# Tuning a minibinder against a tetratricopeptide repeat protein

The target was a tetratricopeptide repeat protein, a fold built from stacked pairs of helices.

Target sequence: MSEERRRGVDLFNEAWRLMETREDDDRLLHIAHASRYHWGEAEECKPENLARGEWQVSRVYTVLGRAEPAIWHAQRCLGHCEQNGIGDWDLAYGYEALARAHALAGNGEAAEWKSKAREAGDAIADPEGREHFDEDFATL

The binder began as this 93-residue design: GKKRRIRLRAYIRQEDDDEVTVRIGGLPLYFPVKSNPISKKEMLEVVELVEDFLREAYKAEVEADTSEILNSEDDYFSKVTFTVTIEEEEDDD

Predicted complex (target, then binder):
């Protein structure tokens, strides 16, 4: 694992922790963006890494109550999935992120994205992955 | 205070030569590994890292049931159940 990838991974895991504790929202925002950046700079970066990085940034903005950037980064997550033929778990979460961000915005698009998330979630091949997705989907 | 216990099912998968993912709910965690396929010893070390991570995230006691790792015939995948015991604050409302 390159040093660049290690930084991206460590910050990704730390962002998850800070989302749970909410002890430092400013640091949370900085490290989520830093994590995404370091993923993209790593020589072994894969499109799935970028999709998941954008997903996390979207979730961070959602928990911070910032609908416009949450939508933007959810769109980038989905974009990586579509442009690279990424389906299954990652695609389902791309739609979930859009549904959650649009619901935060209070606009009329959330229902359509929620429907797409349901369909993609039902198509997740692994039963355990499907169950985990369903738990997140239930919070929409 | 009261104690609340939650159970988190985690899905550990080796998806690359030097990396495993641990999925707990919707968030994948990433850990570096040295073996491919990952050894049971190294997988148990990952479980310890996840326990520490969860202890910090929930400010709570965490226990892992590693029986499926020890009994698994799959070299690339295993399940672990974490039990998180959270001390709840008294209701001040």
């Amino acid at each position: 694992m390159s040093e660049e990838r290690r930084r991206g991974v460590d910050l990704f895991n730390e962002a998850w922790r800070l989302m749970e504790t909410r002890e430092d929202d400013d640091r949370l925002l900085h490290i989520a963006h830093a994590s995404r950046y370091h993923w993209g700079e790593a020589e072994e970066c894969k499109p799935e890494n970028l999709a998941r990085g954008e997903w996390q940034v979207s979730r961070v903005y959602t928990v911070l109550g910032r609908a416009e950037p949450a939508i933007w980064h959810a769109q980038r997550c989905l974009g990586h999935c579509e442009q690279n033929g990424i389906g299954d778990w990652d695609l389902a979460y791309g739609y979930e992120a859009l549904a959650r961000a649009h619901a935060l915005a209070g606009n009329g698009e959330a229902a359509e994205w929620k429907s797409k998330a349901r369909e993609a979630g039902d198509a997740i091949a692994d039963p355990e992955g499907r169950e985990h997705f369903d738990e997140d989907f239930a919070t929409l | 205070g009261k104690k609340r216990r939650i159970r988190l099912r985690a899905y550990i998968r080796q998806e690359d030569d030097d990396e495993v993912t641990v999925r707990i709910g919707g968030l994948p965690l990433y850990f570096p590994v040295k073996s491919n396929p990952i050894s049971k010893k190294e997988m148990l070390e990952v479980v310890e890292l996840v326990e520490d991570f969860l202890r910090e995230a929930y400010k709570a006691e965490v226990e892992a049931d590693t029986s499926e790792i020890l009994n698994s015939e799959d070299d690339y995948f295993s399940k672990v159940t974490f039990t998180v015991t959270i001390e709840e604050e008294e209701d001040d409302d």

The target's site was mostly helical, with aromatic residues (Phe12, Trp16, Trp39, Trp55, Trp89) among charged ones (including Arg5, Arg17, Glu20, Lys46, Arg52 and Glu128). The binder faced it mainly with its strands and first helix. Each round altered the working design, meaning the best one so far. All structures and effects came from computational prediction of the interface, and none was measured.

## 1. D16K

Binder Asp16, on strand 1, formed a salt bridge with target Lys46. For D16K, the predicted binding verdict was unfavorable, and the change was dropped. The model could not place the binder confidently, leaving no contacts to read. Plausibly, reversing the charge turned attraction into repulsion.

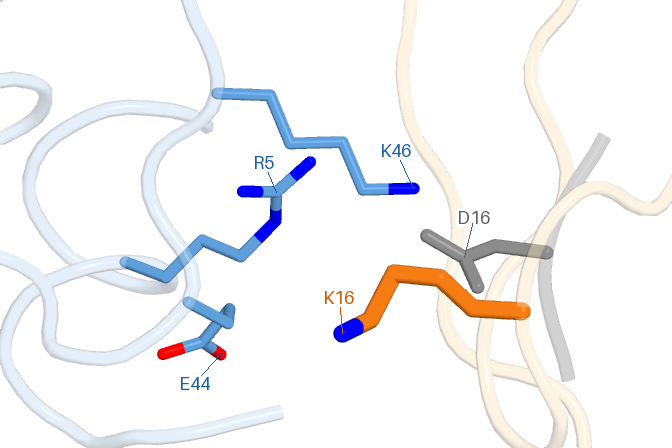
D16K with target Arg5, Glu44 and Lys46, showing the old side chain in gray, the new in orange and target residues in blue. In every panel, a dashed line is a polar contact in that particular model; the text counts only contacts that most of the models share.

## 2. A57E

Binder Ala57, on helix 1, rested against target Arg17 and Glu20. The predicted outcome of A57E was a loss of affinity, so alanine stayed. No reliable bound arrangement emerged. Glutamate could in principle have paired with Arg17, but repulsion from Glu20 or its extra length may have mattered more.

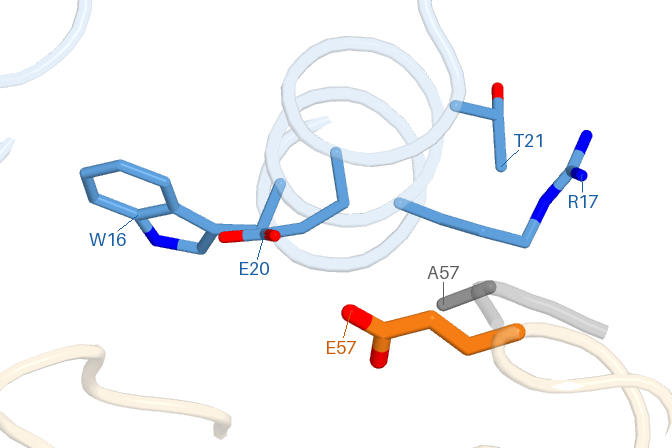
A57E with target Trp16, Arg17, Glu20 and Thr21.

## 3. K59N

Binder Lys59, in a loop, held its positive charge near that of target Arg17. With K59N, predicted affinity stayed about where it was, and lysine was retained. Asparagine made no lasting target contact, while binder Leu27 picked up target Gln56. The repulsion was probably mild, since a flexible lysine can turn toward water.

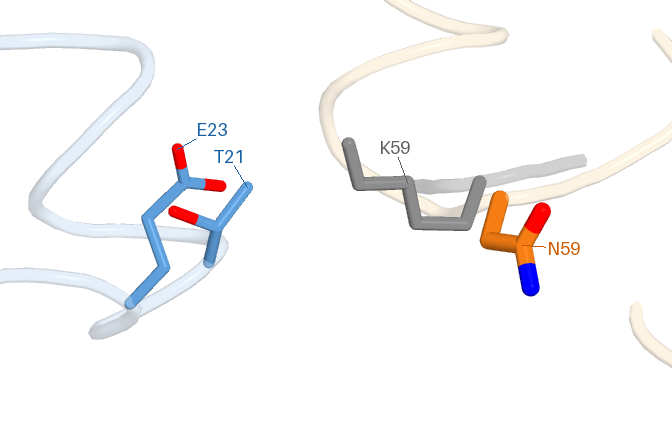
K59N with target Thr21 and Glu23.

## 4. A57N

A57N put a neutral amide where binder Ala57 met target Arg17 and Glu20. The model said this left the interface about as strong, and it was not adopted. Asparagine lay against the same residues. The position evidently had some spare room, suggesting that glutamate's trouble was its charge or longer reach.

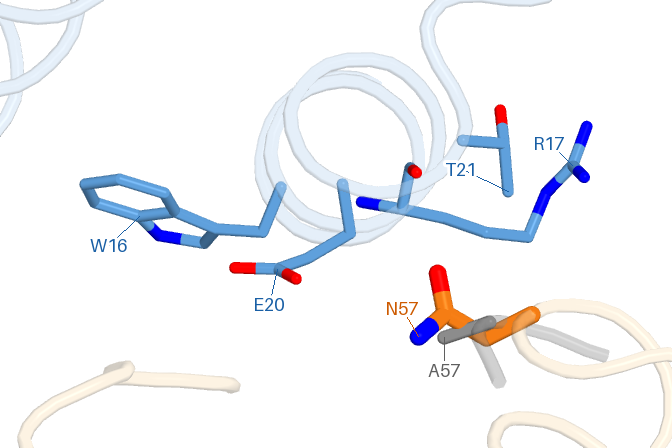
A57N with target Trp16, Arg17, Glu20 and Thr21.

## 5. G25M

Binder Gly25, in a loop, only grazed target Tyr93, His132 and Asp136. Essentially no effect on affinity was predicted for G25M, and glycine remained. Methionine brushed target Trp16, Glu20 and Asp136. A hydrophobic side chain generally helps by being buried, and this one apparently found no pocket.

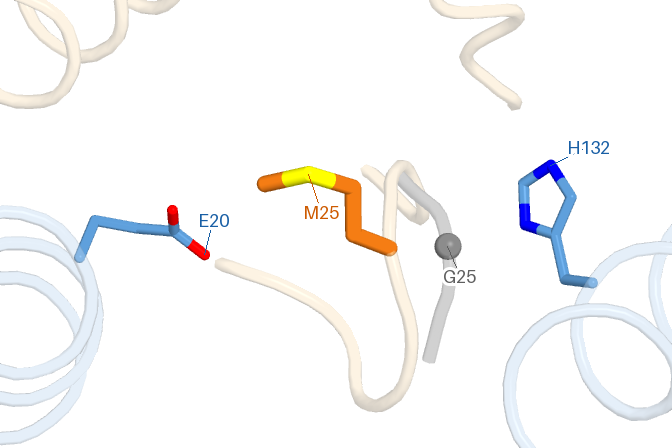
G25M with target Glu20 and His132.

## 6. P32W

Binder Pro32, on strand 3, leaned on target Met1. The binder with P32W roughly matched the working design in predicted affinity and did not replace it. Tryptophan covered target Met1, Arg5 and Val9, and binder Ile24 reached target Trp16. However, binder Asp18 lost its hydrogen bond to the Met1 backbone, and binder Glu19 its packing against Met1. Gains and losses may have cancelled.

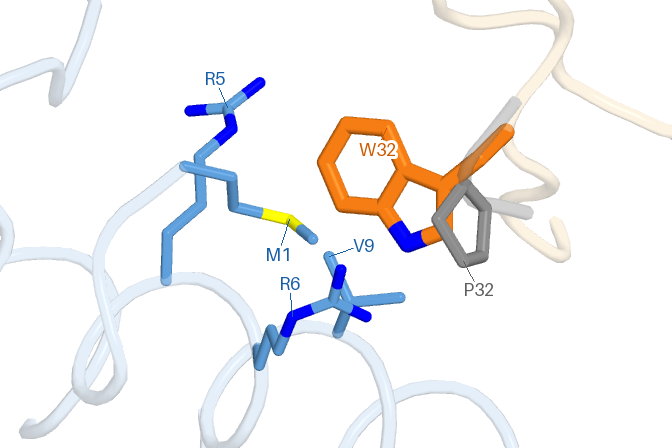
P32W with target Met1, Arg5, Arg6 and Val9.

## 7. L27M

Binder Leu27, on strand 3, sat against target Phe12, Trp16 and Trp55. The predicted verdict on L27M was favorable, and it entered the working design. Methionine packed against Trp16 alone, so the contacts did not explain the gain. Perhaps its flexible, unbranched chain let the strand settle more comfortably.

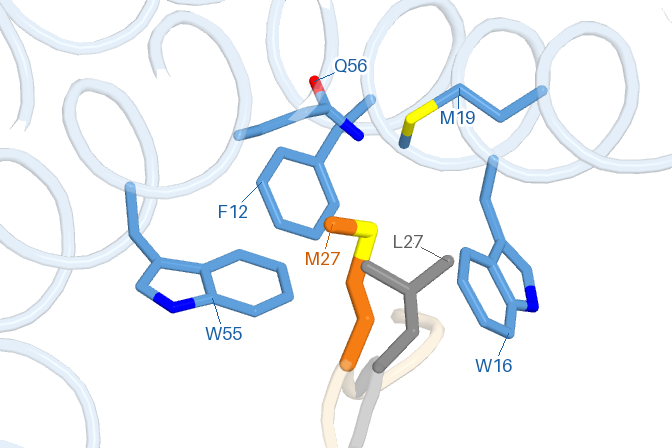
L27M with target Phe12, Trp16, Met19, Trp55 and Gln56.

## 8. F53S

Binder Phe53, on helix 1, lay against target Trp16 and Arg17. For F53S, the predicted outcome was a large loss of affinity, and it was discarded. The binder's placement became uncertain. A phenyl ring can pack against both tryptophan and arginine, and small, polar serine probably could not replace that surface.

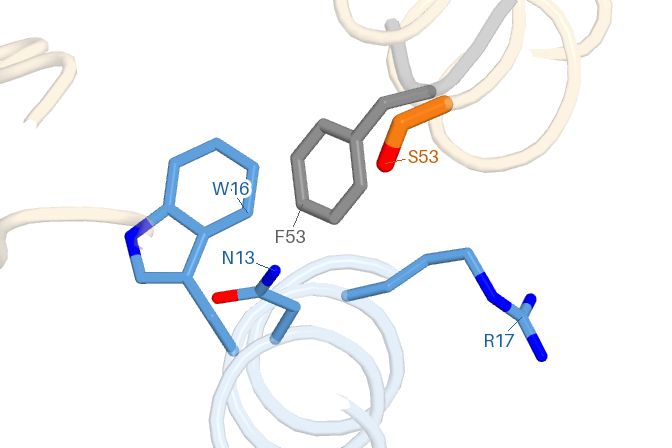
F53S with target Asn13, Trp16 and Arg17.

## 9. E15D

Binder Glu15, on strand 1, made only glancing contact with target Lys46 and Arg52. With E15D, predicted affinity fell, so glutamate stayed. Aspartate had no consistent target partner. It carries the same charge on a chain one carbon shorter, so reach toward those positive residues may have been the issue.

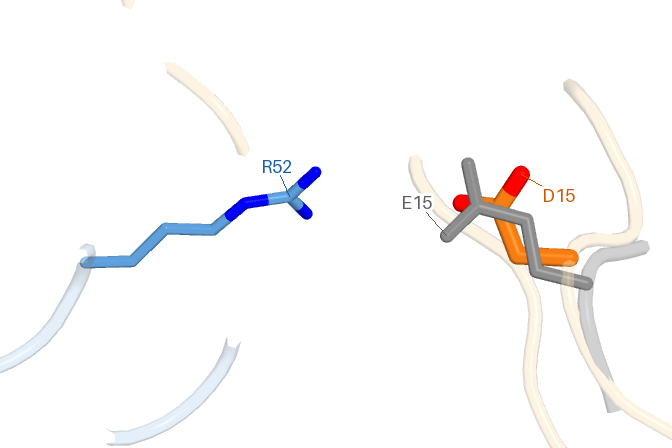
E15D with target Arg52.

## 10. F53D

F53D put a carboxylate where the ring of binder Phe53 met target Trp16 and Arg17. The model said this weakened the interface, and phenylalanine was kept. Aspartate only skimmed Arg17. Binder Glu15 gained a salt bridge to target Arg52, and binder Tyr58 traded packing for a hydrogen bond with target Glu20. Binder Asp18 and Ala57 lost their packing against target Met1 and Glu20, respectively. As with serine, the missing ring was the likely cost, perhaps softened here by attraction to Arg17.

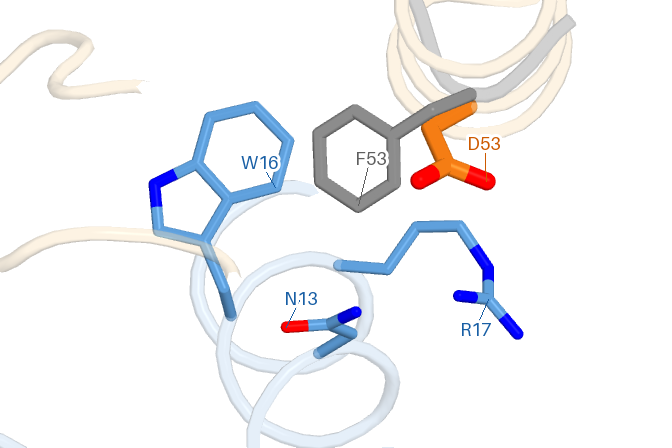
F53D with target Asn13, Trp16 and Arg17.

## 11. F31Q

Binder Phe31, on strand 3, scarcely reached target Asn13. The predicted effect of F31Q on affinity was strongly detrimental, and it was rejected. The model found no convincing complex. So faint a contact could not explain the loss; the ring may instead have supported the binder's own fold.

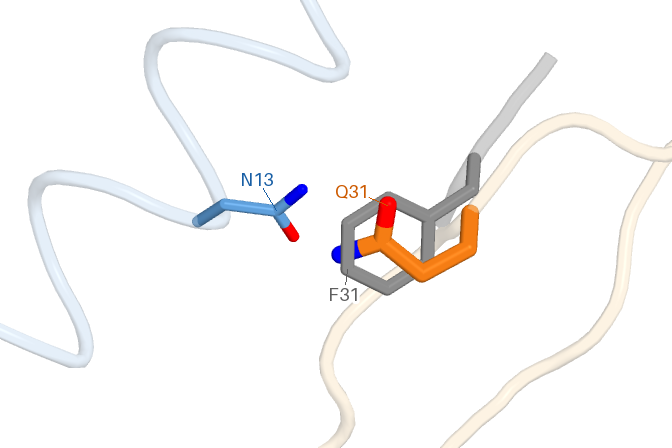
F31Q with target Asn13.

## 12. L29R

Binder Leu29, on strand 3, nestled against target Asn13 and Trp16. The binder with L29R was predicted to underperform the working design and was set aside. Arginine kept both partners, and binder Met27 even added target Arg52, Trp89 and Tyr93. The contacts gave no clear cause, though a long, charged chain may have suited this spot poorly.

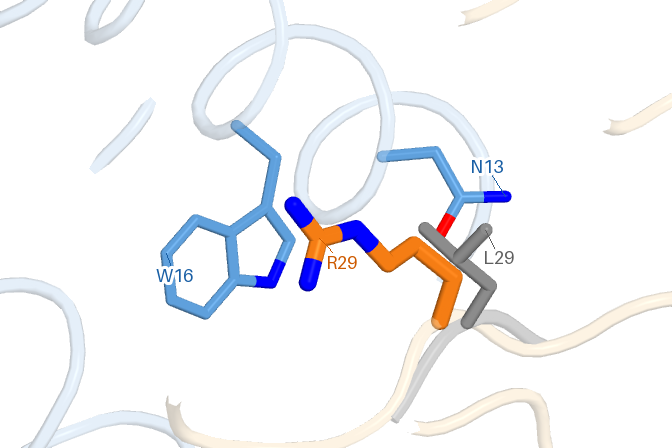
L29R with target Asn13 and Trp16.

## 13. L29F

L29F placed an aromatic ring where binder Leu29 touched target Asn13 and Trp16. The computed binding verdict was unfavorable, so leucine stayed. Phenylalanine kept those contacts, but binder Ala57 lost target Glu20, and binder Lys59 no longer lay near target Arg17. Both larger replacements had fared worse, suggesting that leucine's size and shape mattered.

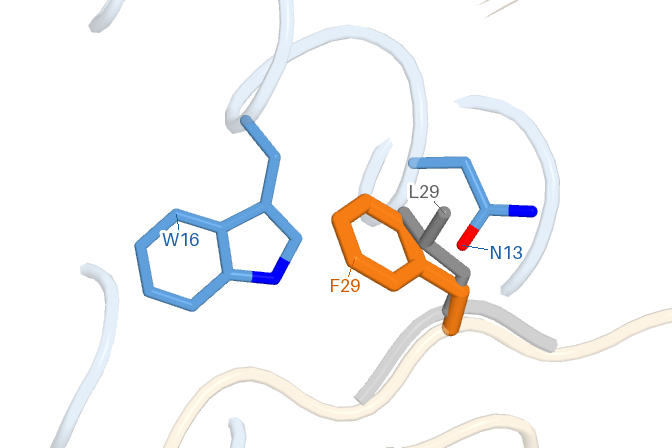
L29F with target Asn13 and Trp16.

## 14. E19W

Binder Glu19, on strand 2, touched target Met1 and formed a salt bridge with target Arg5. The prediction for E19W was a loss of affinity, and it was dropped. Tryptophan spread over target Met1, Arg5, Val9 and Trp39, while binder Glu15 and Asp16 gained salt bridges to target Arg52 and Arg5, respectively. These additions apparently did not make up for the original charge pair.

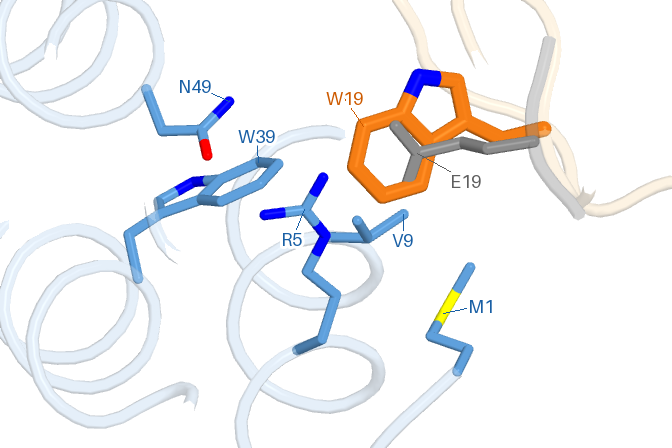
E19W with target Met1, Arg5, Val9, Trp39 and Asn49.

## 15. F31Y

F31Y added a hydroxyl to binder Phe31, which only brushed target Asn13. With this change, predicted affinity rose, and it joined L27M in the working design. Tyrosine's contact with Asn13 was just as marginal, leaving the gain unexplained. Together with F31Q, the result suggested that the position needed an aromatic ring.

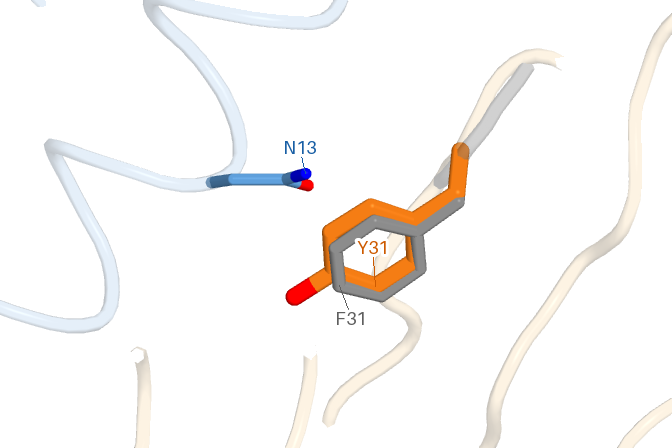
F31Y with target Asn13.

## 16. P28M

Binder Pro28, on strand 3, by now touched target Phe12, Trp16, Trp55 and Trp89, with a backbone hydrogen bond to Trp16. The binder with P28M was predicted to outbind the working design by a wide margin, and the change was kept. Methionine preserved the hydrogen bond and packed against target Phe12, Arg52, Trp55 and Trp89, while binder Ala57 regained target Arg17. The longer, pliable side chain probably filled this aromatic patch better than proline's compact ring.

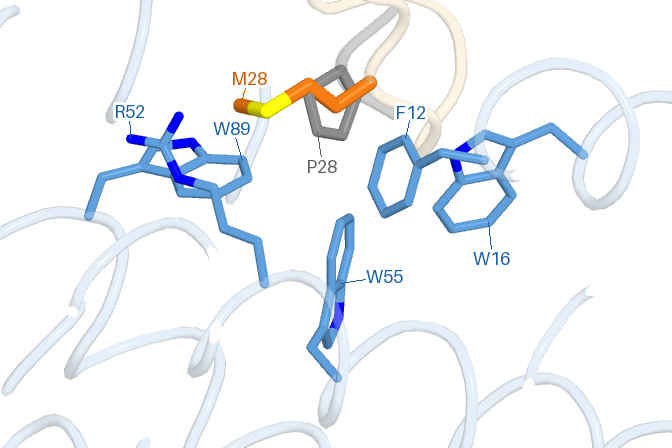
P28M with target Phe12, Trp16, Arg52, Trp55 and Trp89.

## The final design and what the target wanted

The best design carried L27M/P28M/F31Y. It was predicted to bind far better than the start, with a confidently modelled interface.

Final sequence: GKKRRIRLRAYIRQEDDDEVTVRIGGMMLYYPVKSNPISKKEMLEVVELVEDFLREAYKAEVEADTSEILNSEDDYFSKVTFTVTIEEEEDDD

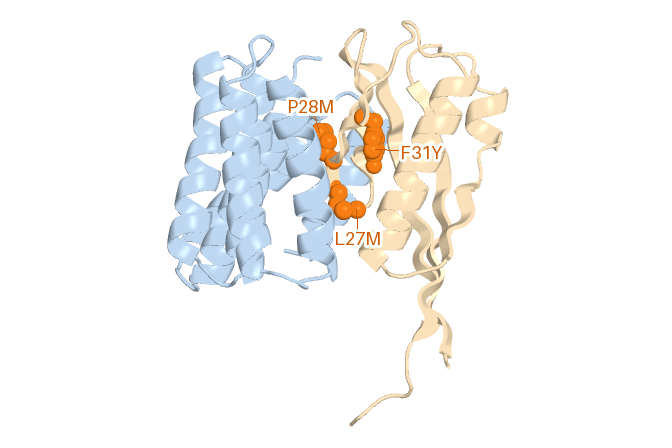
The final complex, with the target pale blue, the binder pale orange and the L27M/P28M/F31Y side chains as orange spheres.

The predictions favored a hydrophobic strand 3 against the target's aromatic residues, with flexible methionines at binder positions 27 and 28 and leucine at 29. Binder Tyr30, never varied, packed against target Val9, Phe12 and Trp39 and hydrogen-bonded to target Asn13 and Arg52. Aromatic rings were preferred at binder position 53, against target Trp16 and Arg17, and at 31, where tyrosine did best despite minimal contact.

Around this core, the predictions favored complementary charges: binder Glu15, Asp16 and Glu19 paired with target Arg52, Lys46 and Arg5, respectively. Among untested positions, binder Arg9 and Lys79 paired with target Glu128, and binder Arg13 with target Asp126.

On the binder, the predictions argued against shortening Glu15, replacing the acids at 16 or 19, placing glutamate at 57, enlarging Leu29, or removing the rings at 31 and 53. Fit and charge appeared to matter more than simply touching more of the target.